Side-chain changes in a minibinder against a Thermococcus 4Fe-4S ferredoxin

The starting design is a 77-residue helical minibinder that lays its second and third helices, and the loop after them, against an iron-sulfur binding 4Fe-4S ferredoxin from Thermococcus. Every structure and binding effect described here is computed, not measured.

Target sequence: MDIKALKSSIWGREGISVLEVEKCIGCGLCAEACPFNAITIVNDSTRRITFEPEKCGSCGFECNEACPLGAIRGIPDGMTLTFEFARCRACGRKLPYTVKEAEYMASKLREAGEDDTLVYLCDDCKRKRIFDVARSYEAYVR

Starting binder sequence: NRYRELFEEIMKYDSPREAFFFGEELLKKNLSPEERRRLEEFNIEFLKRIFRGIMEMSKEEFKRILREVGAKYFGLN

Predicted starting complex, target first:
Amino acid sequence: MDIKALKSSIWGREGISVLEVEKCIGCGLCAEACPFNAITIVNDSTRRITFEPEKCGSCGFECNEACPLGAIRGIPDGMTLTFEFARCRACGRKLPYTVKEAEYMASKLREAGEDDTLVYLCDDCKRKRIFDVARSYEAYVR
Amino acid sequence: NRYRELFEEIMKYDSPREAFFFGEELLKKNLSPEERRRLEEFNIEFLKRIFRGIMEMSKEEFKRILREVGAKYFGLN
Repeated sequence: MDIKALKSSIWGREGISVLEVEKCIGCGLCAEACPFNAITIVNDSTRRITFEPEKCGSCGFECNEACPLGAIRGIPDGMTLTFEFARCRACGRKLPYTVKEAEYMASKLREAGEDDTLVYLCDDCKRKRIFDVARSYEAYVR
Repeated sequence: NRYRELFEEIMKYDSPREAFFFGEELLKKNLSPEERRRLEEFNIEFLKRIFRGIMEMSKEEFKRILREVGAKYFGLN
């Protein structure tokens, strides 16, 4: 019996994935919420999130509730998702969130009319940006 | 009150990133229009404050920011 075929029938006639991979931004709240540790996260050069449905037990579907994007419905497929970390656009330093998390946060700031470019700068480059602006004003007012 | 309960749930998280995304998850709850509006404003102001500051801020620093934003948008002290 093909496990993929069985899981497809569980998802119903539309063939909808139990885990909508395209909605996942790699935030990891699902892993924190799972009472059986069936979802784990490894952070190194990438963030990898592993779903192990064989570890699922009798639960209240806490992972479904915890996902801010609604990416999980029911018991997620067994797989590992890999997320690249965002990089500082000025110096290339790894930022402490995924590319998709950065785009989510930047879009929220942009929709609110706020400066979204700060999402893509590391702390050092933010400080340098502020310092360079202050020097420009000093030159102007002299 | 309901804002106190939402705020206390957000305060359980140990990083600014997780606290923000949890606040966004709370928007999936059955909220009145006023509750939704205030939570949306809370989430955006918290996000603004985090990115204007240093992302490597201490737990104490971002919890202080959460309390300040909660006071403004949830009426909490």

On the binder's second helix, F20 and F21 rest against the target's Y104 and M105, flanked by salt bridges from binder R17 to target E101 and from binder E24 to target K108. Further along, E25 and K28 meet the target stretch from E65 to P68. The third helix sets I44, L47 and F51 against a largely nonpolar surface that includes target M105, L109, L118 and V119, while binder K48 pairs with target E114. The following loop hydrogen-bonds through its backbone to target D123. All mutations are in the binder, and each variant is built on the best design so far and compared with it.

K28R and F51L, made together, rank better. R28 stays against target P68 but lacks the lysine's hydrogen bonds to the target backbone at E65 and C67. L51 keeps target L118 and V119 while giving up Y97 and M105, and binder R52 loses a salt bridge to target E114. These losses don't explain the gain, and neither mutation can be credited alone. Both are carried forward.

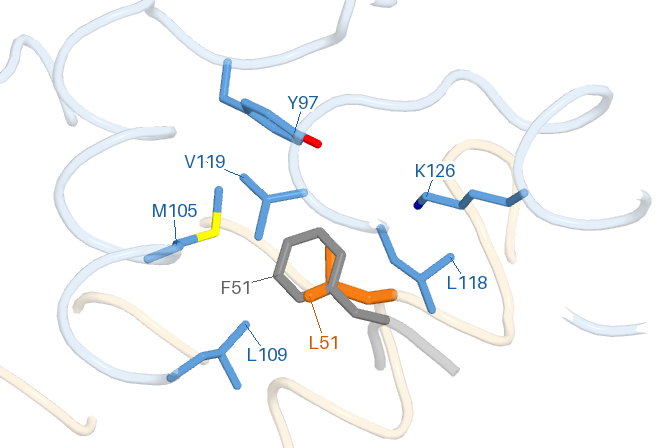
F51L, with the old side chain in gray, the new one in orange, and target Y97, M105, L109, L118, V119 and K126 in blue. Here and below, any dashes link polar atoms that lie close in one sampled model; the description keeps to bonds found in a majority of the models.

I50D makes the design far less likely to bind, by the model. The isoleucine, on the third helix, only grazes target K126, yet with aspartate the binder has no reliable placement. The isoleucine may support the binder's own fold, where a charge would be costly to bury.

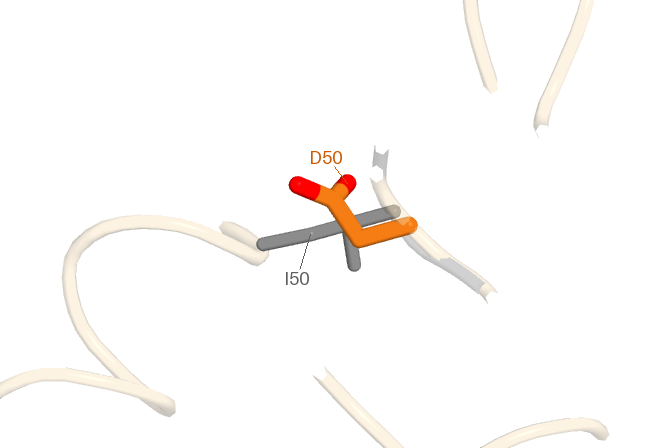
I50D, with no target residue near enough to draw.

With L51W, predicted affinity falls sharply. Tryptophan retains the leucine's contacts with target L118, V119 and K126 and adds L109, while binder E24 stops packing against target K108. The large, rigid ring may shift how the helices sit, so touching more of the target need not mean fitting it better.

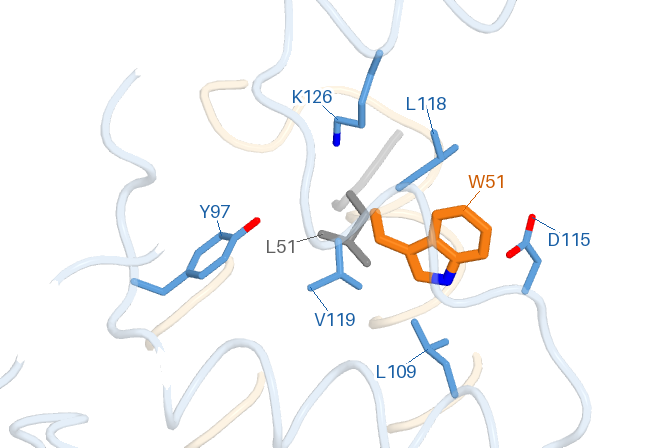
L51W among target Y97, L109, D115, L118, V119 and K126.

R17L ranks far worse. The arginine forms a salt bridge with target E101, hydrogen-bonds to the backbone of target C27 and lies against target Y97. Leucine can make neither polar interaction, which may be why the model no longer settles on a bound arrangement.

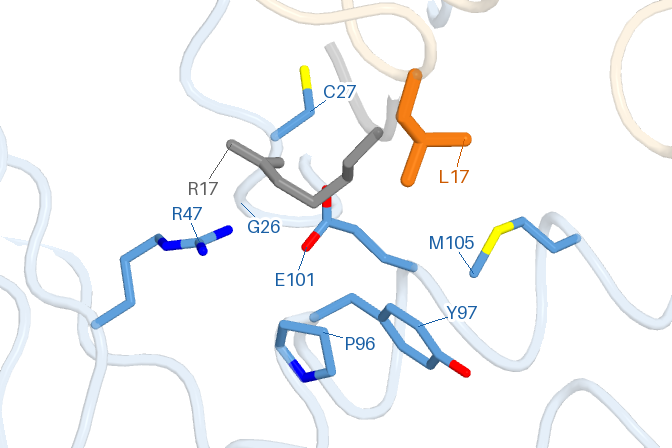
R17L laid onto the earlier design's pose, near target C27, R47, Y97 and E101.

K48Y is predicted to destabilize the complex severely. The salt bridge to target E114 disappears, and tyrosine only brushes that residue and L118. Binder L51 also loses target L118, and on the second helix E18 and E25 lose target L29 and C67 respectively. Such scattered losses suggest that the ring disturbs the seating of the whole binder.

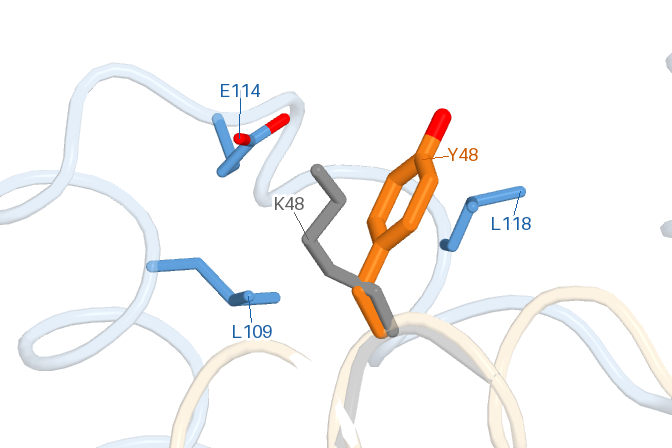
K48Y beside target L109, E114 and L118.

I44H brings a steep drop in predicted affinity. Isoleucine lies against target K108 and A112, whereas the histidine variant cannot be placed with confidence. A flat, polar ring is probably a poor partner for an alanine methyl and the hydrocarbon stem of a lysine.

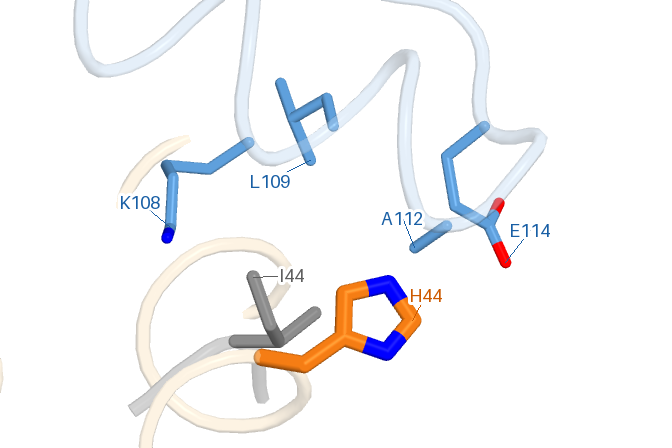
I44H facing target K108, L109, A112 and E114.

The pair F21E and I54K ranks far worse. F21 had been nestled among target I25, C27, L29, E101, Y104 and M105, with binder I54 touching target D123, and no convincing complex remains after the change. Putting a carboxylate in a mostly nonpolar site beside target E101 is a plausible cause, but the two mutations are not tested separately.

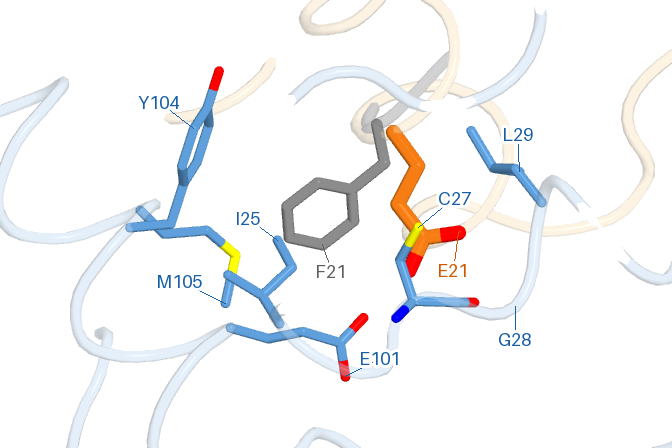
F21E overlaid on the earlier design's pose, with target I25, C27, L29, E101, Y104 and M105.

L27W leaves the design much less likely to bind, by the model. This second-helix leucine makes only glancing contact with target K108, yet tryptophan leaves the binding geometry uncertain. Lost target contacts can hardly account for that, so the trouble may be the added bulk.

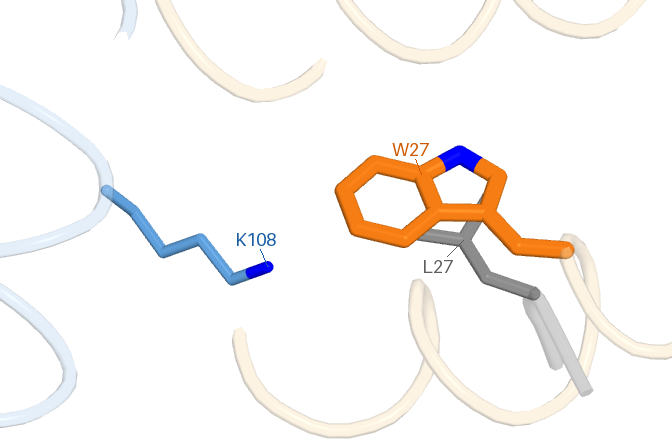
L27W next to target K108.

For L47I, predicted affinity falls a long way. Isoleucine still touches target M105 and L109, but binder F21 loses M105, and binder E18 and F22 both lose target L29. The two side chains are isomers, so shape is the likely issue: branching next to the backbone may nudge the neighboring helix out of position.

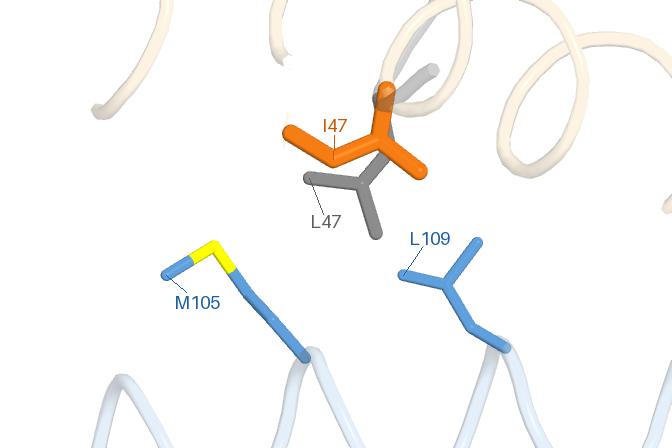
L47I against target M105 and L109.

F62T is predicted to stabilize the complex. The position is on the binder's fourth helix, and neither phenylalanine nor threonine has a persistent contact with the target, so the interface offers no explanation. T62 joins R28 and L51 in the best design so far.

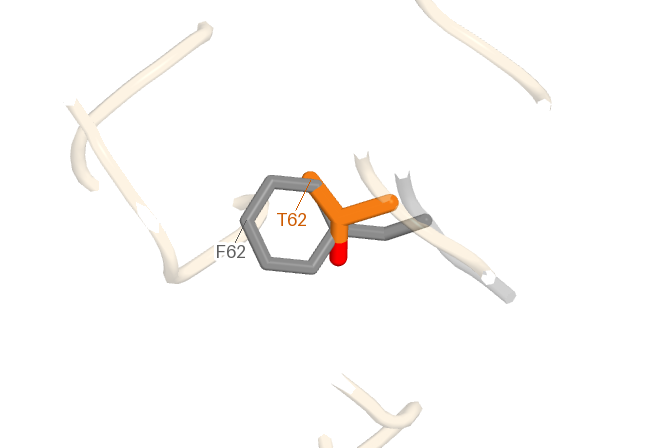
F62T, with no target residue within drawing range.

F20I ranks far worse. The phenylalanine lies against target Y104 and M105, and with isoleucine the model finds no dependable way to seat the binder. Aromatic rings pack well with tyrosine and methionine, and a shorter, branched side chain probably cannot cover the same surface.

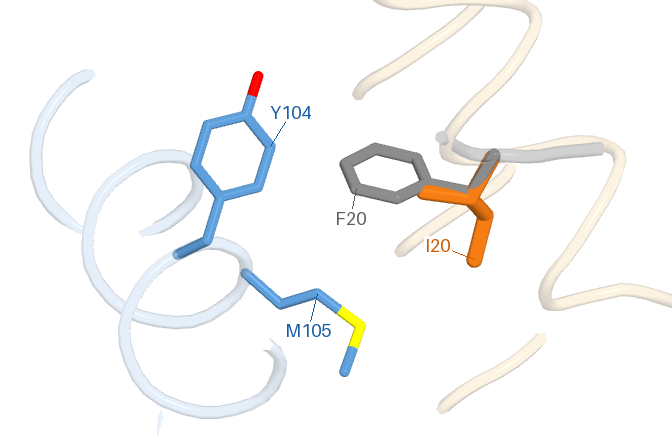
F20I beside target Y104 and M105.

L27Y greatly lowers predicted affinity. Tyrosine does not keep even the leucine's faint contact with target K108. Binder E40 gains a salt bridge to that lysine, while binder E25 loses target C67. With both tryptophan and tyrosine faring badly, position 27 seems to have little room for a large ring.

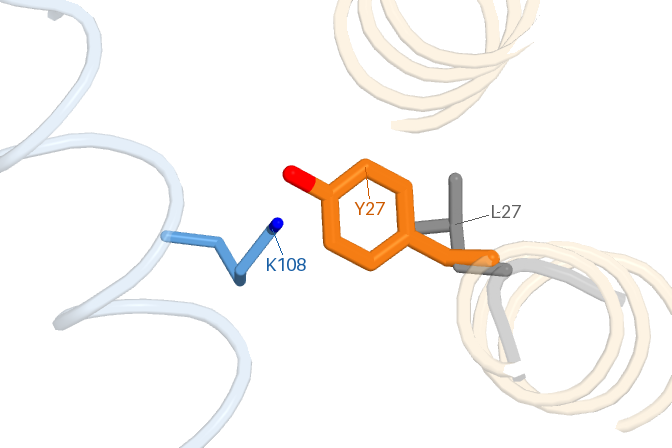
L27Y near target K108.

With E25A, predicted affinity rises. Alanine keeps target A66 and P68 and lets go of E65 and C67. Around it, binder F22 reaches target A66, and binder R28 gains hydrogen bonds to the target backbone at N64 and C67. A small, helix-friendly residue may let the surfaces close up, and it also removes a negative charge from beside target E65. A25 is kept.

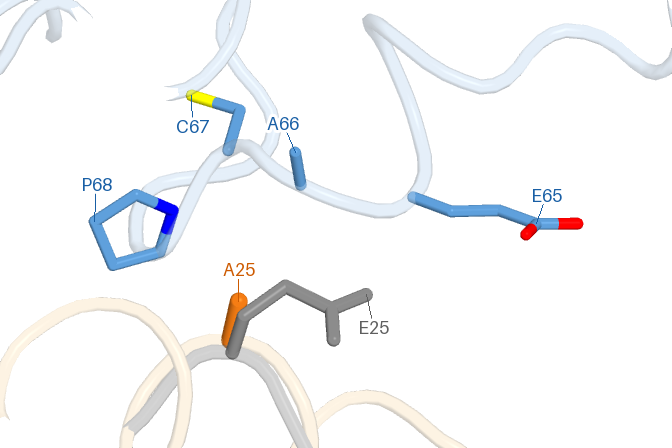
E25A facing target E65, A66, C67 and P68.

K48R ranks about the same. Arginine reproduces the lysine's packing and salt bridge with target E114, as one positive side chain often can for another, and binder I44 picks up target L109 without evident benefit. The best design so far keeps K48.

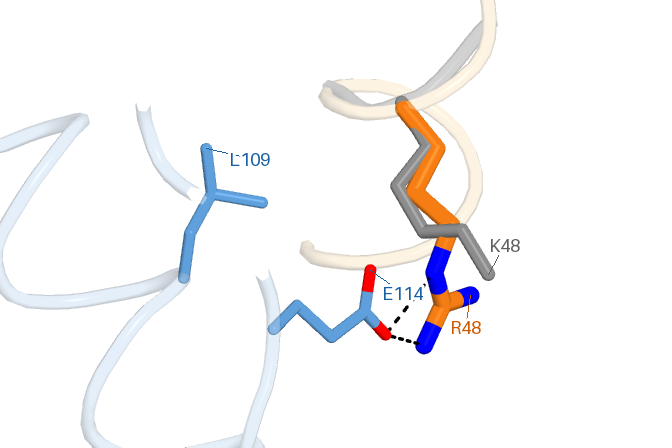
K48R with target L109 and E114.

K48N leaves predicted affinity essentially unchanged. Asparagine replaces the salt bridge to target E114 with a hydrogen bond, and binder E56 gains contact with target P96. Lysine, arginine and asparagine all engage E114 where tyrosine hardly does, which suggests that a polar link matters more here than a full charge. Lysine again stays.

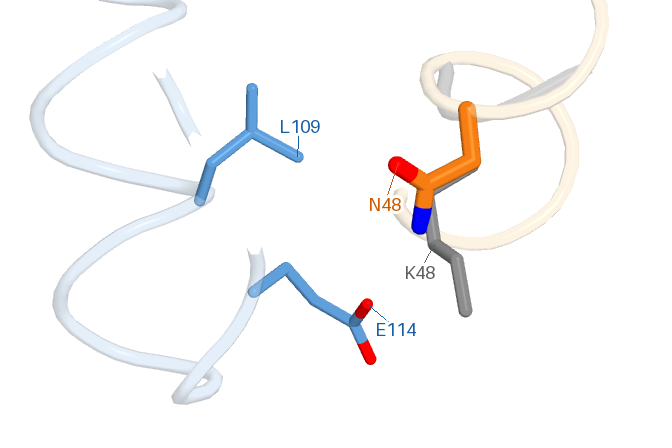
K48N alongside target L109 and E114.

G53L combined with R64K ranks worse. In the binder's loop, leucine only skims target D123 and K126, as glycine did, although neighboring I54 gains target R127. Binder position 64, on the fourth helix, has no lasting target contact with either side chain. The loop may need glycine's backbone freedom, but the effect cannot be assigned to one mutation, and neither is kept.

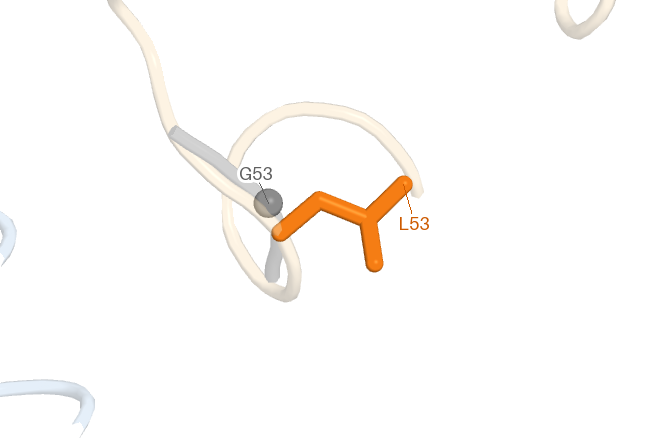
G53L, with no target residue close enough to show.

L51R makes the design more likely to bind, by the model. Arginine keeps target L118 and the backbone hydrogen bond to target K126, trades V119 for L109, and adds a salt bridge to target E114 and a hydrogen bond to the backbone of target D115. Binder I54 moves from target D123 onto Y97 and M105, and binder M55 gains target P96, while binder F21 and E24 lose packing with target C27 and K108 respectively. Arginine probably suits the site because its flexible stem covers nonpolar surface and its tip reaches polar partners that phenylalanine, leucine and tryptophan leave unused. R51 is carried forward.

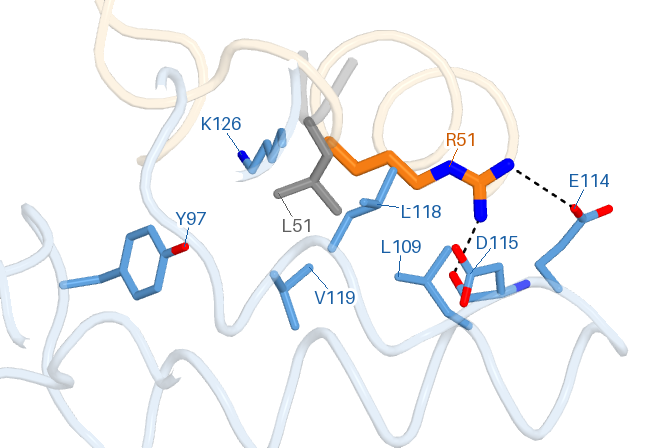
L51R among target L109, E114, D115, L118, V119 and K126.

F21R is predicted to destabilize the complex greatly. The ring's packing against target I25, P68, Y104 and M105 is gone. The new arginine touches target C27 and pairs with target E101, but sits near the like charge of target R47. Meanwhile binder R17 loses its own bonds to E101 and C27. In effect, a broad nonpolar contact seems to have been spent on a salt bridge the binder already had.

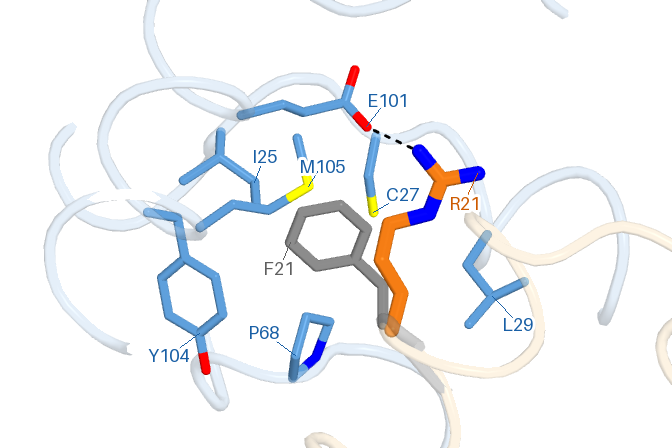
F21R surrounded by target I25, C27, L29, P68, E101, Y104 and M105.

R52E makes no appreciable difference to the ranking. Either side chain at this loop position rests against target I130, so the sign of the charge appears to matter little. R52 stays.

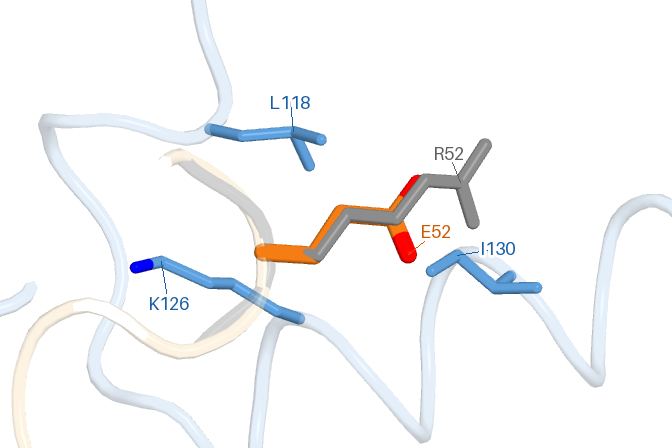
R52E near target L118, K126 and I130.

The best design overall is the one produced by L51R. It differs from the start by E25A, K28R, F51R and F62T, ranks far better than the start, and has a confidently predicted interface.

Final binder sequence: NRYRELFEEIMKYDSPREAFFFGEALLRKNLSPEERRRLEEFNIEFLKRIRRGIMEMSKEETKRILREVGAKYFGLN

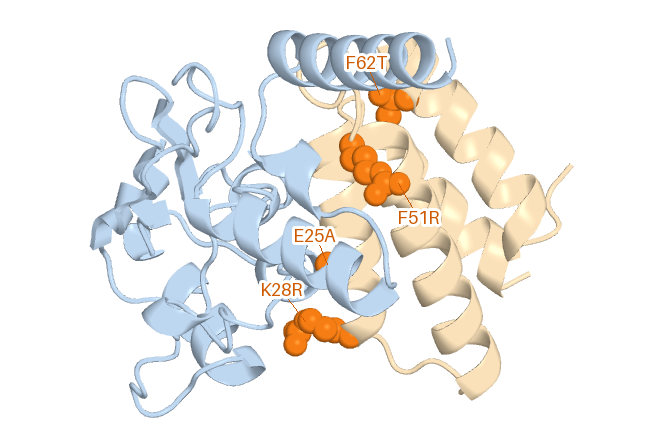
The whole final complex, with the target in pale blue, the binder in pale orange and the side chains that differ from the start as orange spheres.

Against this target, the predictions favor a closely fitted nonpolar center: phenylalanines at binder positions 20 and 21 over target Y104 and M105, leucine at 47 against target M105 and L109, and isoleucine at 44 against target K108 and A112. Around that center they favor arginine at 17 for target E101, arginine at 51 to span the target's L109, L118 and E114, and a polar residue at 48 that can also engage E114. A small side chain at 25 does well against target A66 and P68, and position 52 accepts either charge. Threonine is preferred to phenylalanine at 62, for reasons the contacts don't reveal.

The predictions disfavor polar or charged replacements in the nonpolar center, isoleucine at binder positions 20 and 47, and added aromatic bulk at 27, 48 or 51. They also favor keeping binder L27 and I50, where the replacements tried are predicted to be very costly even though these residues hardly meet the target.